User: The target is large ribosomal subunit protein uL18 from Xanthomonas oryzae pv. oryzae: MSINKNIARLRRAKSTRSHIRDLGVARLSVLRTGQHLYAQVFTADGSKVIAAANTLQADVKDGLKNGKNSDAAVKVGKLIAERAKAAGIEKVAFDRSGYRYHGRIKALADAAREGGLQF

The starting antibody Fv, numbered sequentially along each chain, is: VH: QVQLVQSGAEVKKPGSSVKVSCKASGYTFSTNAINWVRQAPGQGLEYLGIIYLRFDATNYNEKFKGRVTITADKSTSTAYMELSSLRSEDTAVYYCARSSITDGGTLLGMDVWGQGTMVTVSS VL: DVVMTQSPLSLPVTLGQPASISCRSSQSLLDDDGDDLLYWFQQRPGQSPRRLIYQASNRASGVPDRFSGSGSGTDFTLKISRVEAEDVGVYYCMQSFSTPYTFGQGTKLEIK

Computed backbone of the complex, before any changes:
Amino acid sequence: MSINKNIARLRRAKSTRSHIRDLGVARLSVLRTGQHLYAQVFTADGSKVIAAANTLQADVKDGLKNGKNSDAAVKVGKLIAERAKAAGIEKVAFDRSGYRYHGRIKALADAAREGGLQF
Amino acid sequence: QVQLVQSGAEVKKPGSSVKVSCKASGYTFSTNAINWVRQAPGQGLEYLGIIYLRFDATNYNEKFKGRVTITADKSTSTAYMELSSLRSEDTAVYYCARSSITDGGTLLGMDVWGQGTMVTVSS
Amino acid sequence: DVVMTQSPLSLPVTLGQPASISCRSSQSLLDDDGDDLLYWFQQRPGQSPRRLIYQASNRASGVPDRFSGSGSGTDFTLKISRVEAEDVGVYYCMQSFSTPYTFGQGTKLEIK
């Protein structure tokens, strides 16, 4: 991961599984833009990023030119679930009340559940 | 009292770089986004890019790829835009503008703007 | 890039009369969730831009109700029901559907 191009990253305290468990339920946060989706799982207090996935990443970009928006959302959902589980997180809080549960957000959420995230 | 305060005007020579700061106050900086937009004298608005602070992600106008870098320091609630290899056509007022991100992931763009920073590139 | 075309580019208006500004995009701005990703900004002389309308039709907080936005897809309109002296300035539409975000050329509103 390049450091110099993305120096917007804050210095973070080391994330540990015991710290995460002490802070309660992790949170799944999603951002949708016209062409891209961003997903992140972070600690309950919001201080540490546990897992991230987005449509700009190489793992997801493969096939984007040939795929539909919902295809990209499914890839991000599967990837965020995989990465969160690899970090020891299976249960998250995901609040959908601030947006329409349809289209890309629904596709992402369904894929994350199929990938094993519980919410 | 949401406010974005930018650094002062700069005069630069061609080939140099400029770094404009944008200090935020009155809201939670680290969970929102900052856009950068410029306006050449007597001209319209031109988009440079955005940083999504919660997601540690940036997206740039490809016209400026390789010359523009957008960063932030969450501990000081300050965003930065650096433009390198300056040319006379880069003379403009540079604005930062906040976009809020709801918990449901909706981006509500550019609701608060900084006062602007004049950058003059003279040959 | 998505091209945003405004008309008129210059709009002289008699005080108290309505004004209408058209914005057309080179592609649809309607996303898969049913939102039109179109904004209207006002820039008064010597000032930073101010958001008037977000998502085509939603009036921003603190914006007088004489401002309204309408349209969908590729065709959008900003209306001012009764122009006041403080409305002098340049009005820009902007799309946020596709990167880079792009603005219309601007419409300069002047009082006759």

Model: However plausible they seem, the structures and binding effects here are all predictions, not measurements.

User: Does the heavy-chain A57F variant bind less well than the starting design?

Model: Probably, by prediction, so the start remains the incumbent. Ala57 in CDR-H2 rests against target Tyr38, whereas the phenylalanine cannot be placed reliably. The spot may be too tight for a ring.

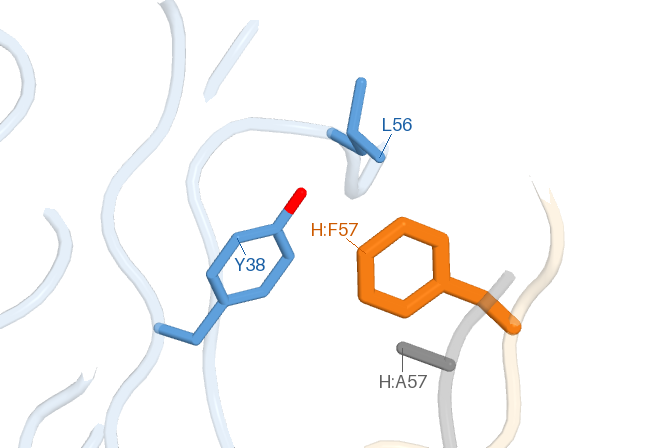
Heavy-chain A57F near target Tyr38 and Leu56, with the old side chain gray, the new one orange and target residues blue. Dashes in these pictures mark polar contacts in a single prediction; a bond that most other predictions lack is treated as absent in the text.

User: Is heavy-chain D56F a favourable change?

Model: It is predicted to be neutral and is not kept. Asp56 in CDR-H2 has no steady partner. Phenylalanine reaches target Val49, but heavy-chain Gly105 and Leu107 lose contacts with target Arg32 and Leu31 respectively, perhaps cancelling the gain.

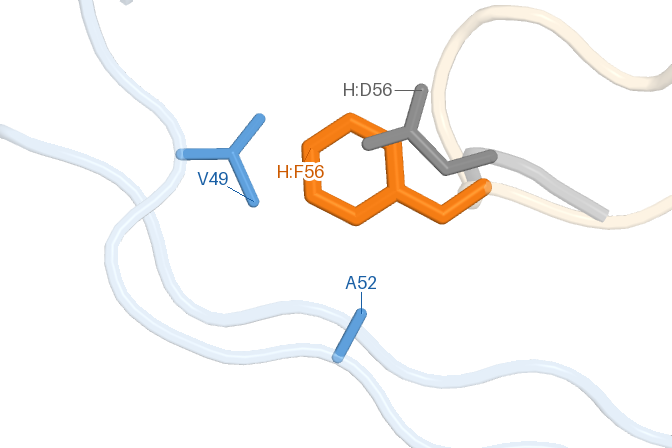
Heavy-chain D56F near target Val49 and Ala52, with the old binder laid onto the new pose.

User: Does heavy-chain D103G improve recognition of the target?

Model: Yes, predicted recognition improves, and this variant becomes the incumbent. Asp103 in CDR-H3 sits close to another negative charge, target Asp95. Glycine only grazes target Asp95 and Gly98, the pose shifts, and light-chain Asp32 meets target Asn69. Relief of charge repulsion is the likely reason.

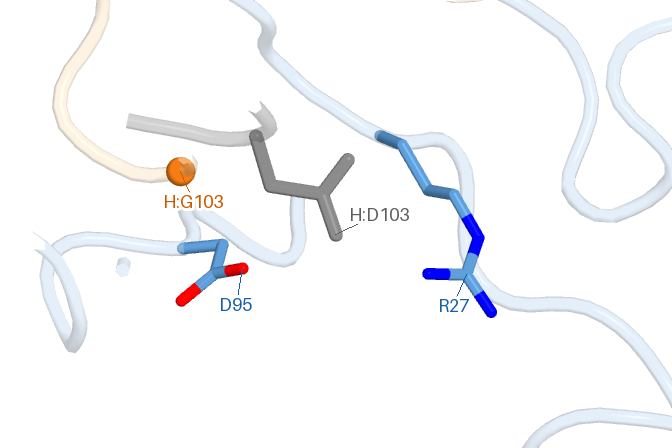
Heavy-chain D103G near target Arg27 and Asp95.

User: Is heavy-chain G104I an upgrade?

Model: No, a predicted downgrade, so glycine stays. This CDR-H3 residue skims target Asp95, Gly98, Tyr99 and Ile105, while isoleucine has no dependable placement. The loop may need glycine's smallness or backbone freedom here.

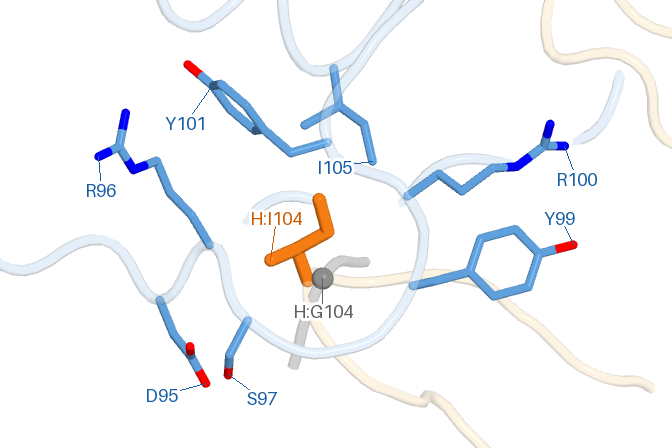
Heavy-chain G104I near target Asp95, Tyr99 and Ile105.

User: Does the heavy-chain R54T variant bind less well than the incumbent?

Model: No, it is modelled to bind about as well, and the incumbent stands. Arg54 in CDR-H2 lies against target Phe42; threonine instead makes a backbone hydrogen bond to target Gln40. With new contacts from both CDR3 loops, the trade appears even.

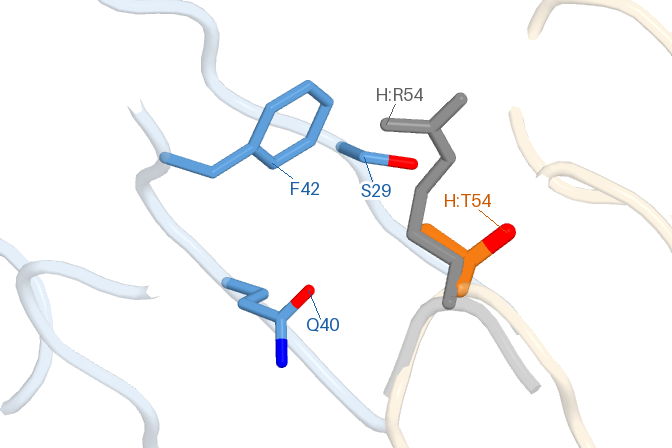
Heavy-chain R54T near target Ser29, Gln40 and Phe42.

User: Could you say whether light-chain F97Y is favourable?

Model: It is predicted to be unfavourable and is dropped. Tyrosine keeps this CDR-L3 position's packing against target Gln35 and adds a backbone hydrogen bond. Other bonds form too, but heavy-chain Phe55 leaves target Tyr38, heavy-chain Leu107 leaves target Leu31, and light-chain Asp31 loses its salt bridge to target Arg104. Those losses may outweigh the gains.

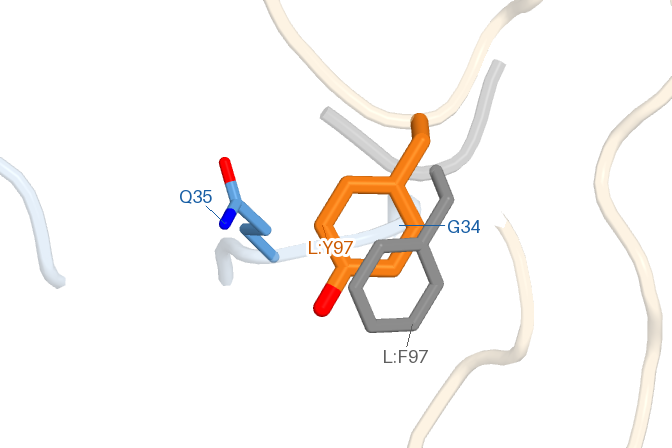
Light-chain F97Y near target Gly34 and Gln35.

User: Do heavy-chain R54N and G103N together improve recognition?

Model: No, computed recognition is about the same, and neither is kept. Asn54 trades packing against target Phe42 for a backbone hydrogen bond to target Gln40. Asn103 reaches further than glycine, touching target Ala13 and hydrogen-bonding to target Arg17. The light chain gains a salt bridge to target Lys68 but loses one to target Arg104.

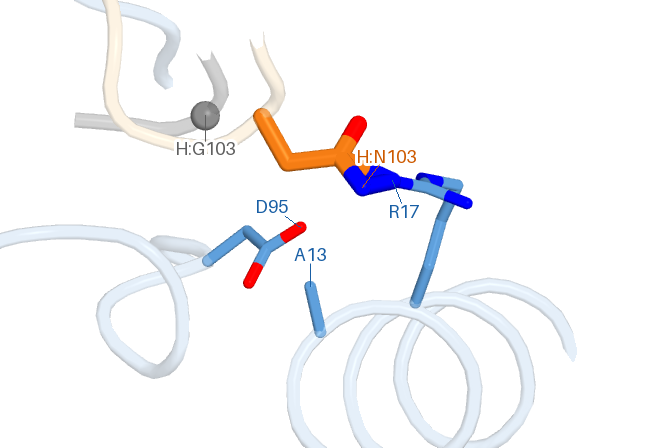
Heavy-chain G103N near target Ala13, Arg17 and Asp95.

User: Is heavy-chain Y52P an upgrade?

Model: Yes, a predicted upgrade, and the new incumbent. Tyr52 in CDR-H2 contacts target Leu31 and Thr33; proline keeps only the leucine, while light-chain Asp32 gains a hydrogen bond to the backbone of target Asn69. The contacts hardly explain the gain, though proline may stiffen the loop in a useful shape.

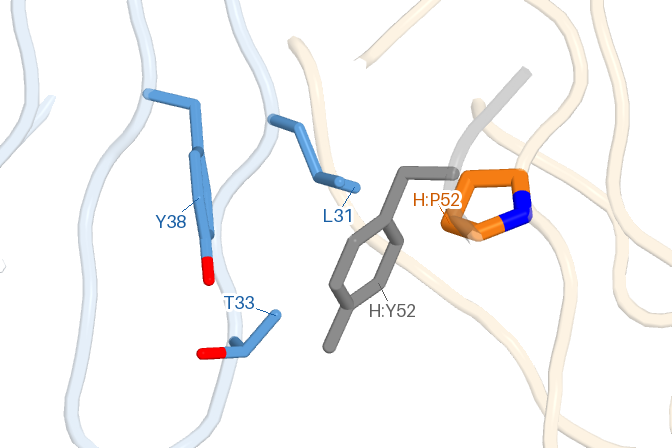
Heavy-chain Y52P near target Leu31, Thr33 and Tyr38.

User: Does the light-chain F97M variant bind less well than the incumbent?

Model: No, about as well by prediction, so the incumbent holds. Phenylalanine covers target Gly34 and Gln35. Methionine keeps the first contact, and light-chain Thr99 gains a backbone hydrogen bond to target Gln35. An aromatic ring seems dispensable here.

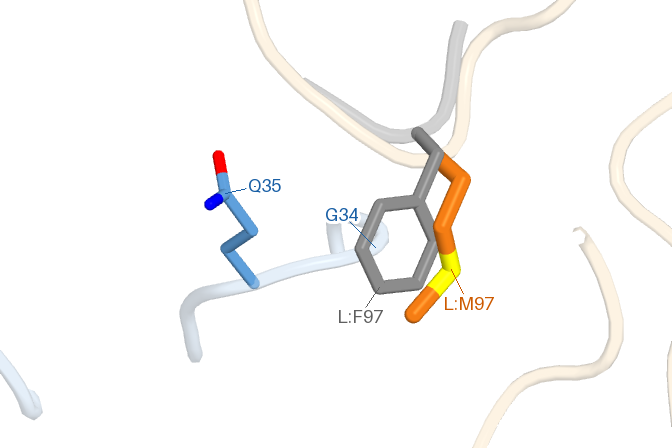
Light-chain F97M near target Gly34 and Gln35.

User: Is light-chain F97I favourable for binding?

Model: No, it is modelled as unfavourable and set aside. Isoleucine only brushes target Gly34 and Gln35, and light-chain Asp31 and Asp33 lose contacts with target Arg104. A side chain branched near the backbone may lack the reach of phenylalanine or methionine.

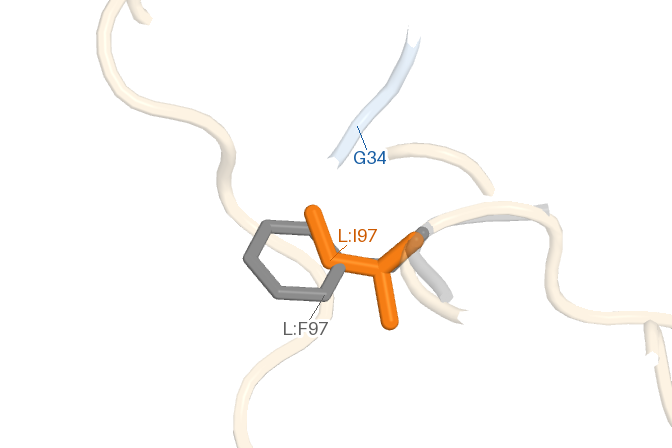
Light-chain F97I near target Gly34, with the old binder laid onto the new pose.

User: Does light-chain F97T confer better recognition?

Model: No, predicted recognition worsens, and the incumbent stays. Threonine also loosens the packing against target Gly34 and Gln35, and the same contacts with target Arg104 disappear. It branches like isoleucine, which supports the idea that shape matters here.

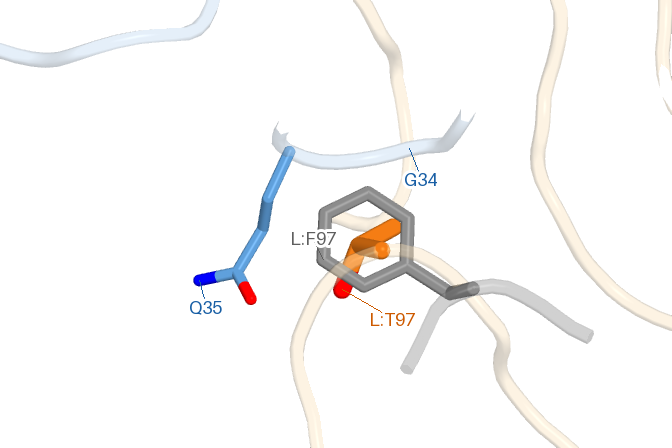
Light-chain F97T near target Gly34 and Gln35.

User: Is light-chain F97M with S98W an upgrade?

Model: Yes, a slight predicted upgrade, and both mutations enter the incumbent. Met97 again holds target Gly34 but gives up target Gln35. Next door in CDR-L3, Trp98 lies against that glutamine, which serine scarcely reaches. Since F97M alone is neutral, the broad tryptophan ring probably supplies the gain, though it may depend on its neighbour.

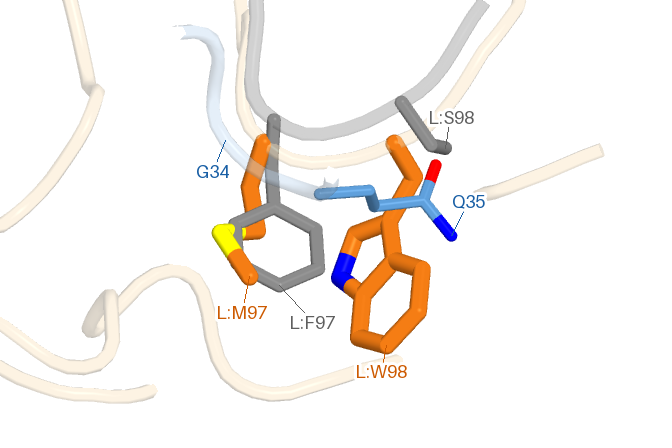
Light-chain F97M and S98W near target Gly34 and Gln35.

User: Does the variant with heavy-chain G104F and light-chain W98H bind less well?

Model: Yes, it is expected to bind less well, and neither is kept. Phe104 replaces glycine's faint contacts with packing along the target, including Asp95, Arg96 and Ile105, while His98 hardly reaches target Gln35. Hydrogen bonds to target Arg32 and Asn69 vanish. Either mutation could be responsible, though G104I already argues against bulk at heavy-chain 104.

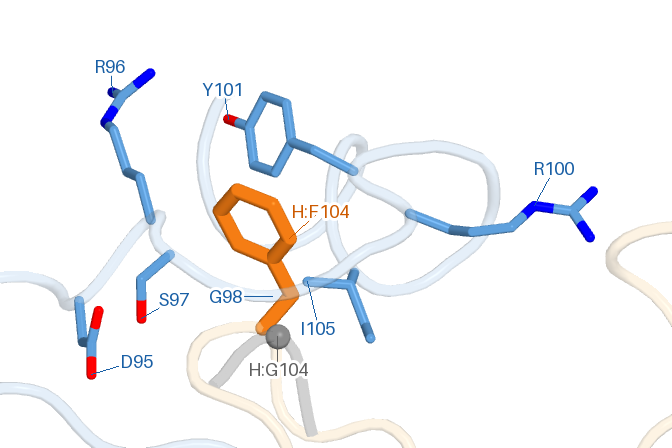
Heavy-chain G104F near target Asp95, Arg96, Arg100 and Ile105.

User: Would light-chain T99D be favourable?

Model: It is probably unfavourable, by prediction, so threonine stays. Thr99 in CDR-L3 just grazes target Gln35, and aspartate makes a backbone hydrogen bond to it. However, the pose shifts, and light-chain Asp31 and Asp32 lose their holds on target Arg104 and Asn69, which may cost more.

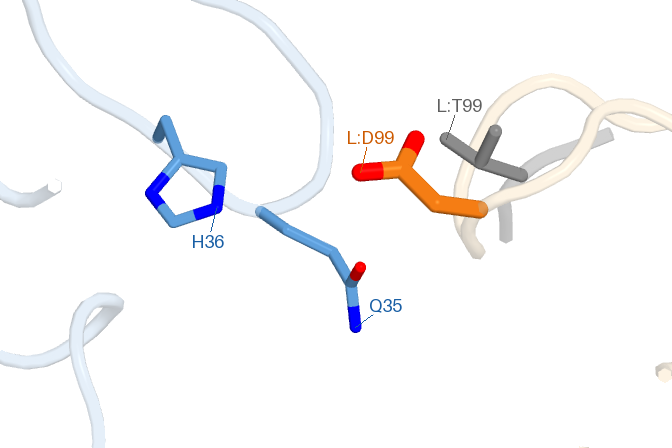
Light-chain T99D near target Gln35 and His36.

User: Do heavy-chain F55V and G103S improve recognition?

Model: No, modelled recognition worsens, and both are dropped. Phe55 in CDR-H2 spans target Ser29, Val30, Leu31, Tyr38 and Gln40; valine no longer reaches target Val30. Ser103, like glycine, makes only light contact. The pose shifts, and heavy-chain Arg54 leaves target Gln40 and Phe42. Losing the ring is a plausible cause, but neither mutation is tested alone.

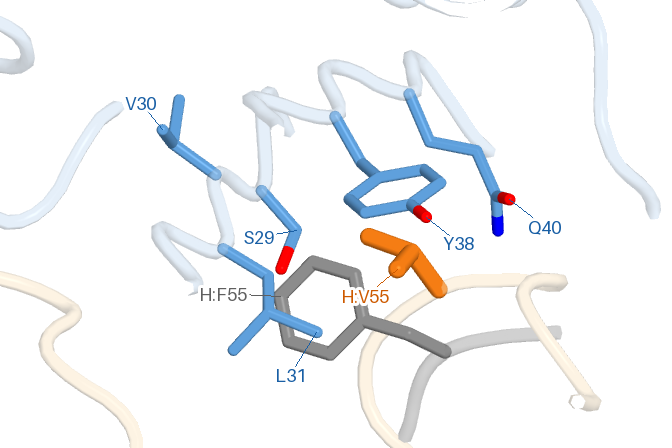
Heavy-chain F55V near target Ser29, Val30, Leu31, Tyr38 and Gln40.

User: Is heavy-chain R54K with T106G an upgrade?

Model: No, a slight predicted downgrade, leaving the incumbent in place. Lys54 keeps arginine's contacts and adds a hydrogen bond to target Ser29. In CDR-H3, Gly106 forfeits threonine's hydrogen bond to target Arg32, and light-chain Asp33 stops packing there. That looser grip may be the cost, although the mutations are not separated.

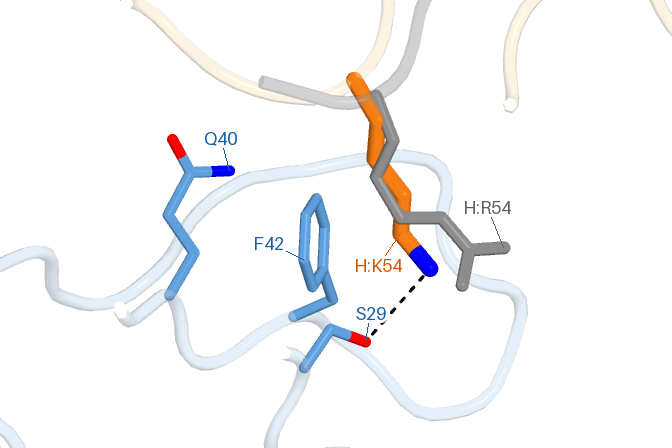
Heavy-chain R54K near target Ser29, Gln40 and Phe42.

User: Does the heavy-chain G103T variant bind less well than the incumbent?

Model: No, predicted binding is much the same, and glycine stays. Both residues only skim the surface around target Asp95. This suggests that D103G helps by removing the charge, with no special need for glycine.

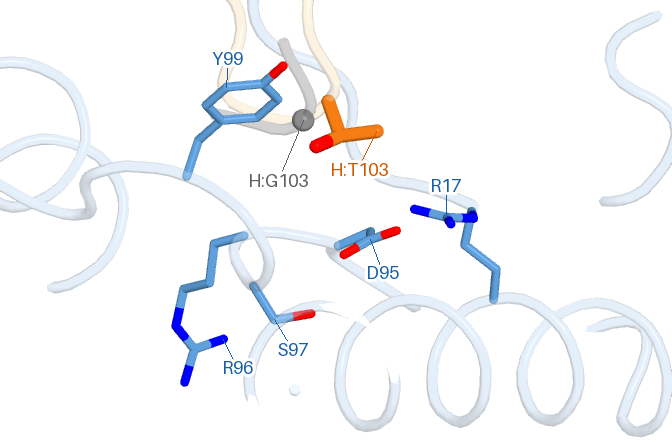
Heavy-chain G103T near target Arg17, Asp95, Ser97 and Tyr99.

User: Are heavy-chain G103N and G105Y favourable together?

Model: No, the pair is computed to be unfavourable and is dropped. Asn103 engages target Tyr99. Tyr105 in CDR-H3 keeps glycine's backbone bond to target Arg32 and adds packing against target Val30, Arg32, Tyr99 and Ile105. Yet the pose shifts, parting heavy-chain Pro52 from target Leu31 and light-chain Asp32 from target Asn69. As G103N is tolerated alongside R54N, tyrosine's bulk is the likelier cause, though unproven.

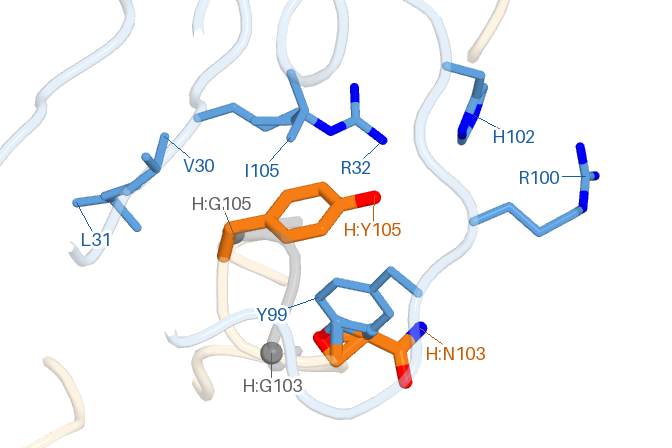
Heavy-chain G105Y and G103N near target Val30, Arg32, Tyr99 and Ile105.

User: Does light-chain W98D improve recognition?

Model: No, predicted recognition worsens, so tryptophan stays. Aspartate still touches target Gln35, but the pose shifts and light-chain Met97 comes away from target Gly34. A small charged group may support this loop less well than a broad ring.

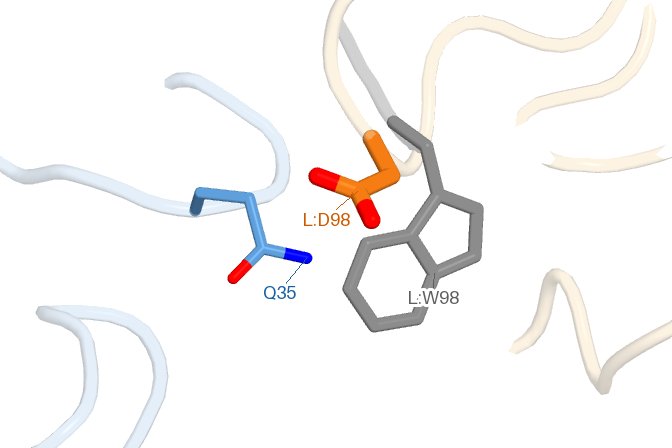
Light-chain W98D near target Gln35.

User: Which design comes out best overall?

Model: The one carrying heavy-chain Y52P and D103G with light-chain F97M and S98W. It is predicted to bind far better than the start, with moderate confidence in its modelled interface: VH: QVQLVQSGAEVKKPGSSVKVSCKASGYTFSTNAINWVRQAPGQGLEYLGIIPLRFDATNYNEKFKGRVTITADKSTSTAYMELSSLRSEDTAVYYCARSSITGGGTLLGMDVWGQGTMVTVSS VL: DVVMTQSPLSLPVTLGQPASISCRSSQSLLDDDGDDLLYWFQQRPGQSPRRLIYQASNRASGVPDRFSGSGSGTDFTLKISRVEAEDVGVYYCMQSMWTPYTFGQGTKLEIK

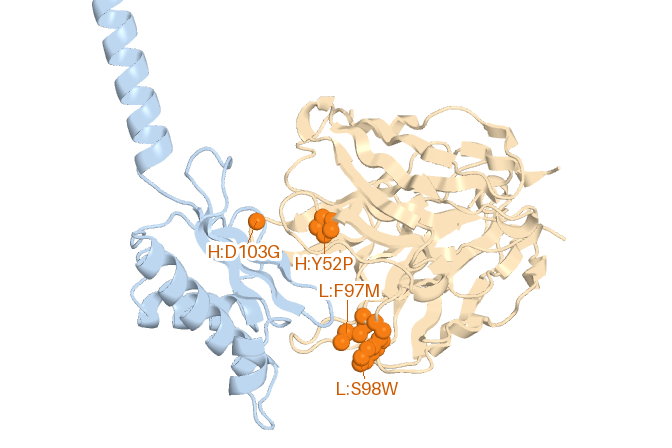
The final complex, with the target pale blue, the binder pale orange and side chains that differ from the start as orange spheres.

User: What does this target want from a binder?

Model: The predictions favour hydrophobic cover over the target strands bearing Leu31 and Tyr38. The heavy chain provides it with Pro52, an aromatic Phe55, a small Ala57, Ile101 and Leu107, while its position 54 accepts other polar residues.

They also favour acidic side chains facing the target's basic patch. In CDR-L1, light-chain Asp31, Asp33 and Asp35 share salt bridges to target Arg32, Arg100 and Arg104, although no mutation tests them directly. Heavy-chain Gly105 and Thr106 add hydrogen bonds to target Arg32. Against target Gly34 and Gln35, the preference is for methionine or phenylalanine at light-chain 97, with methionine beside Trp98 doing slightly better.

The predictions argue against a negative charge at heavy-chain 103, bulk at heavy-chain 104 and probably 57 and 105, tyrosine or beta-branched residues at light-chain 97, and aspartate at light-chain 98 and probably 99. They often disfavour mutations that add local contacts while disturbing the rest of the interface.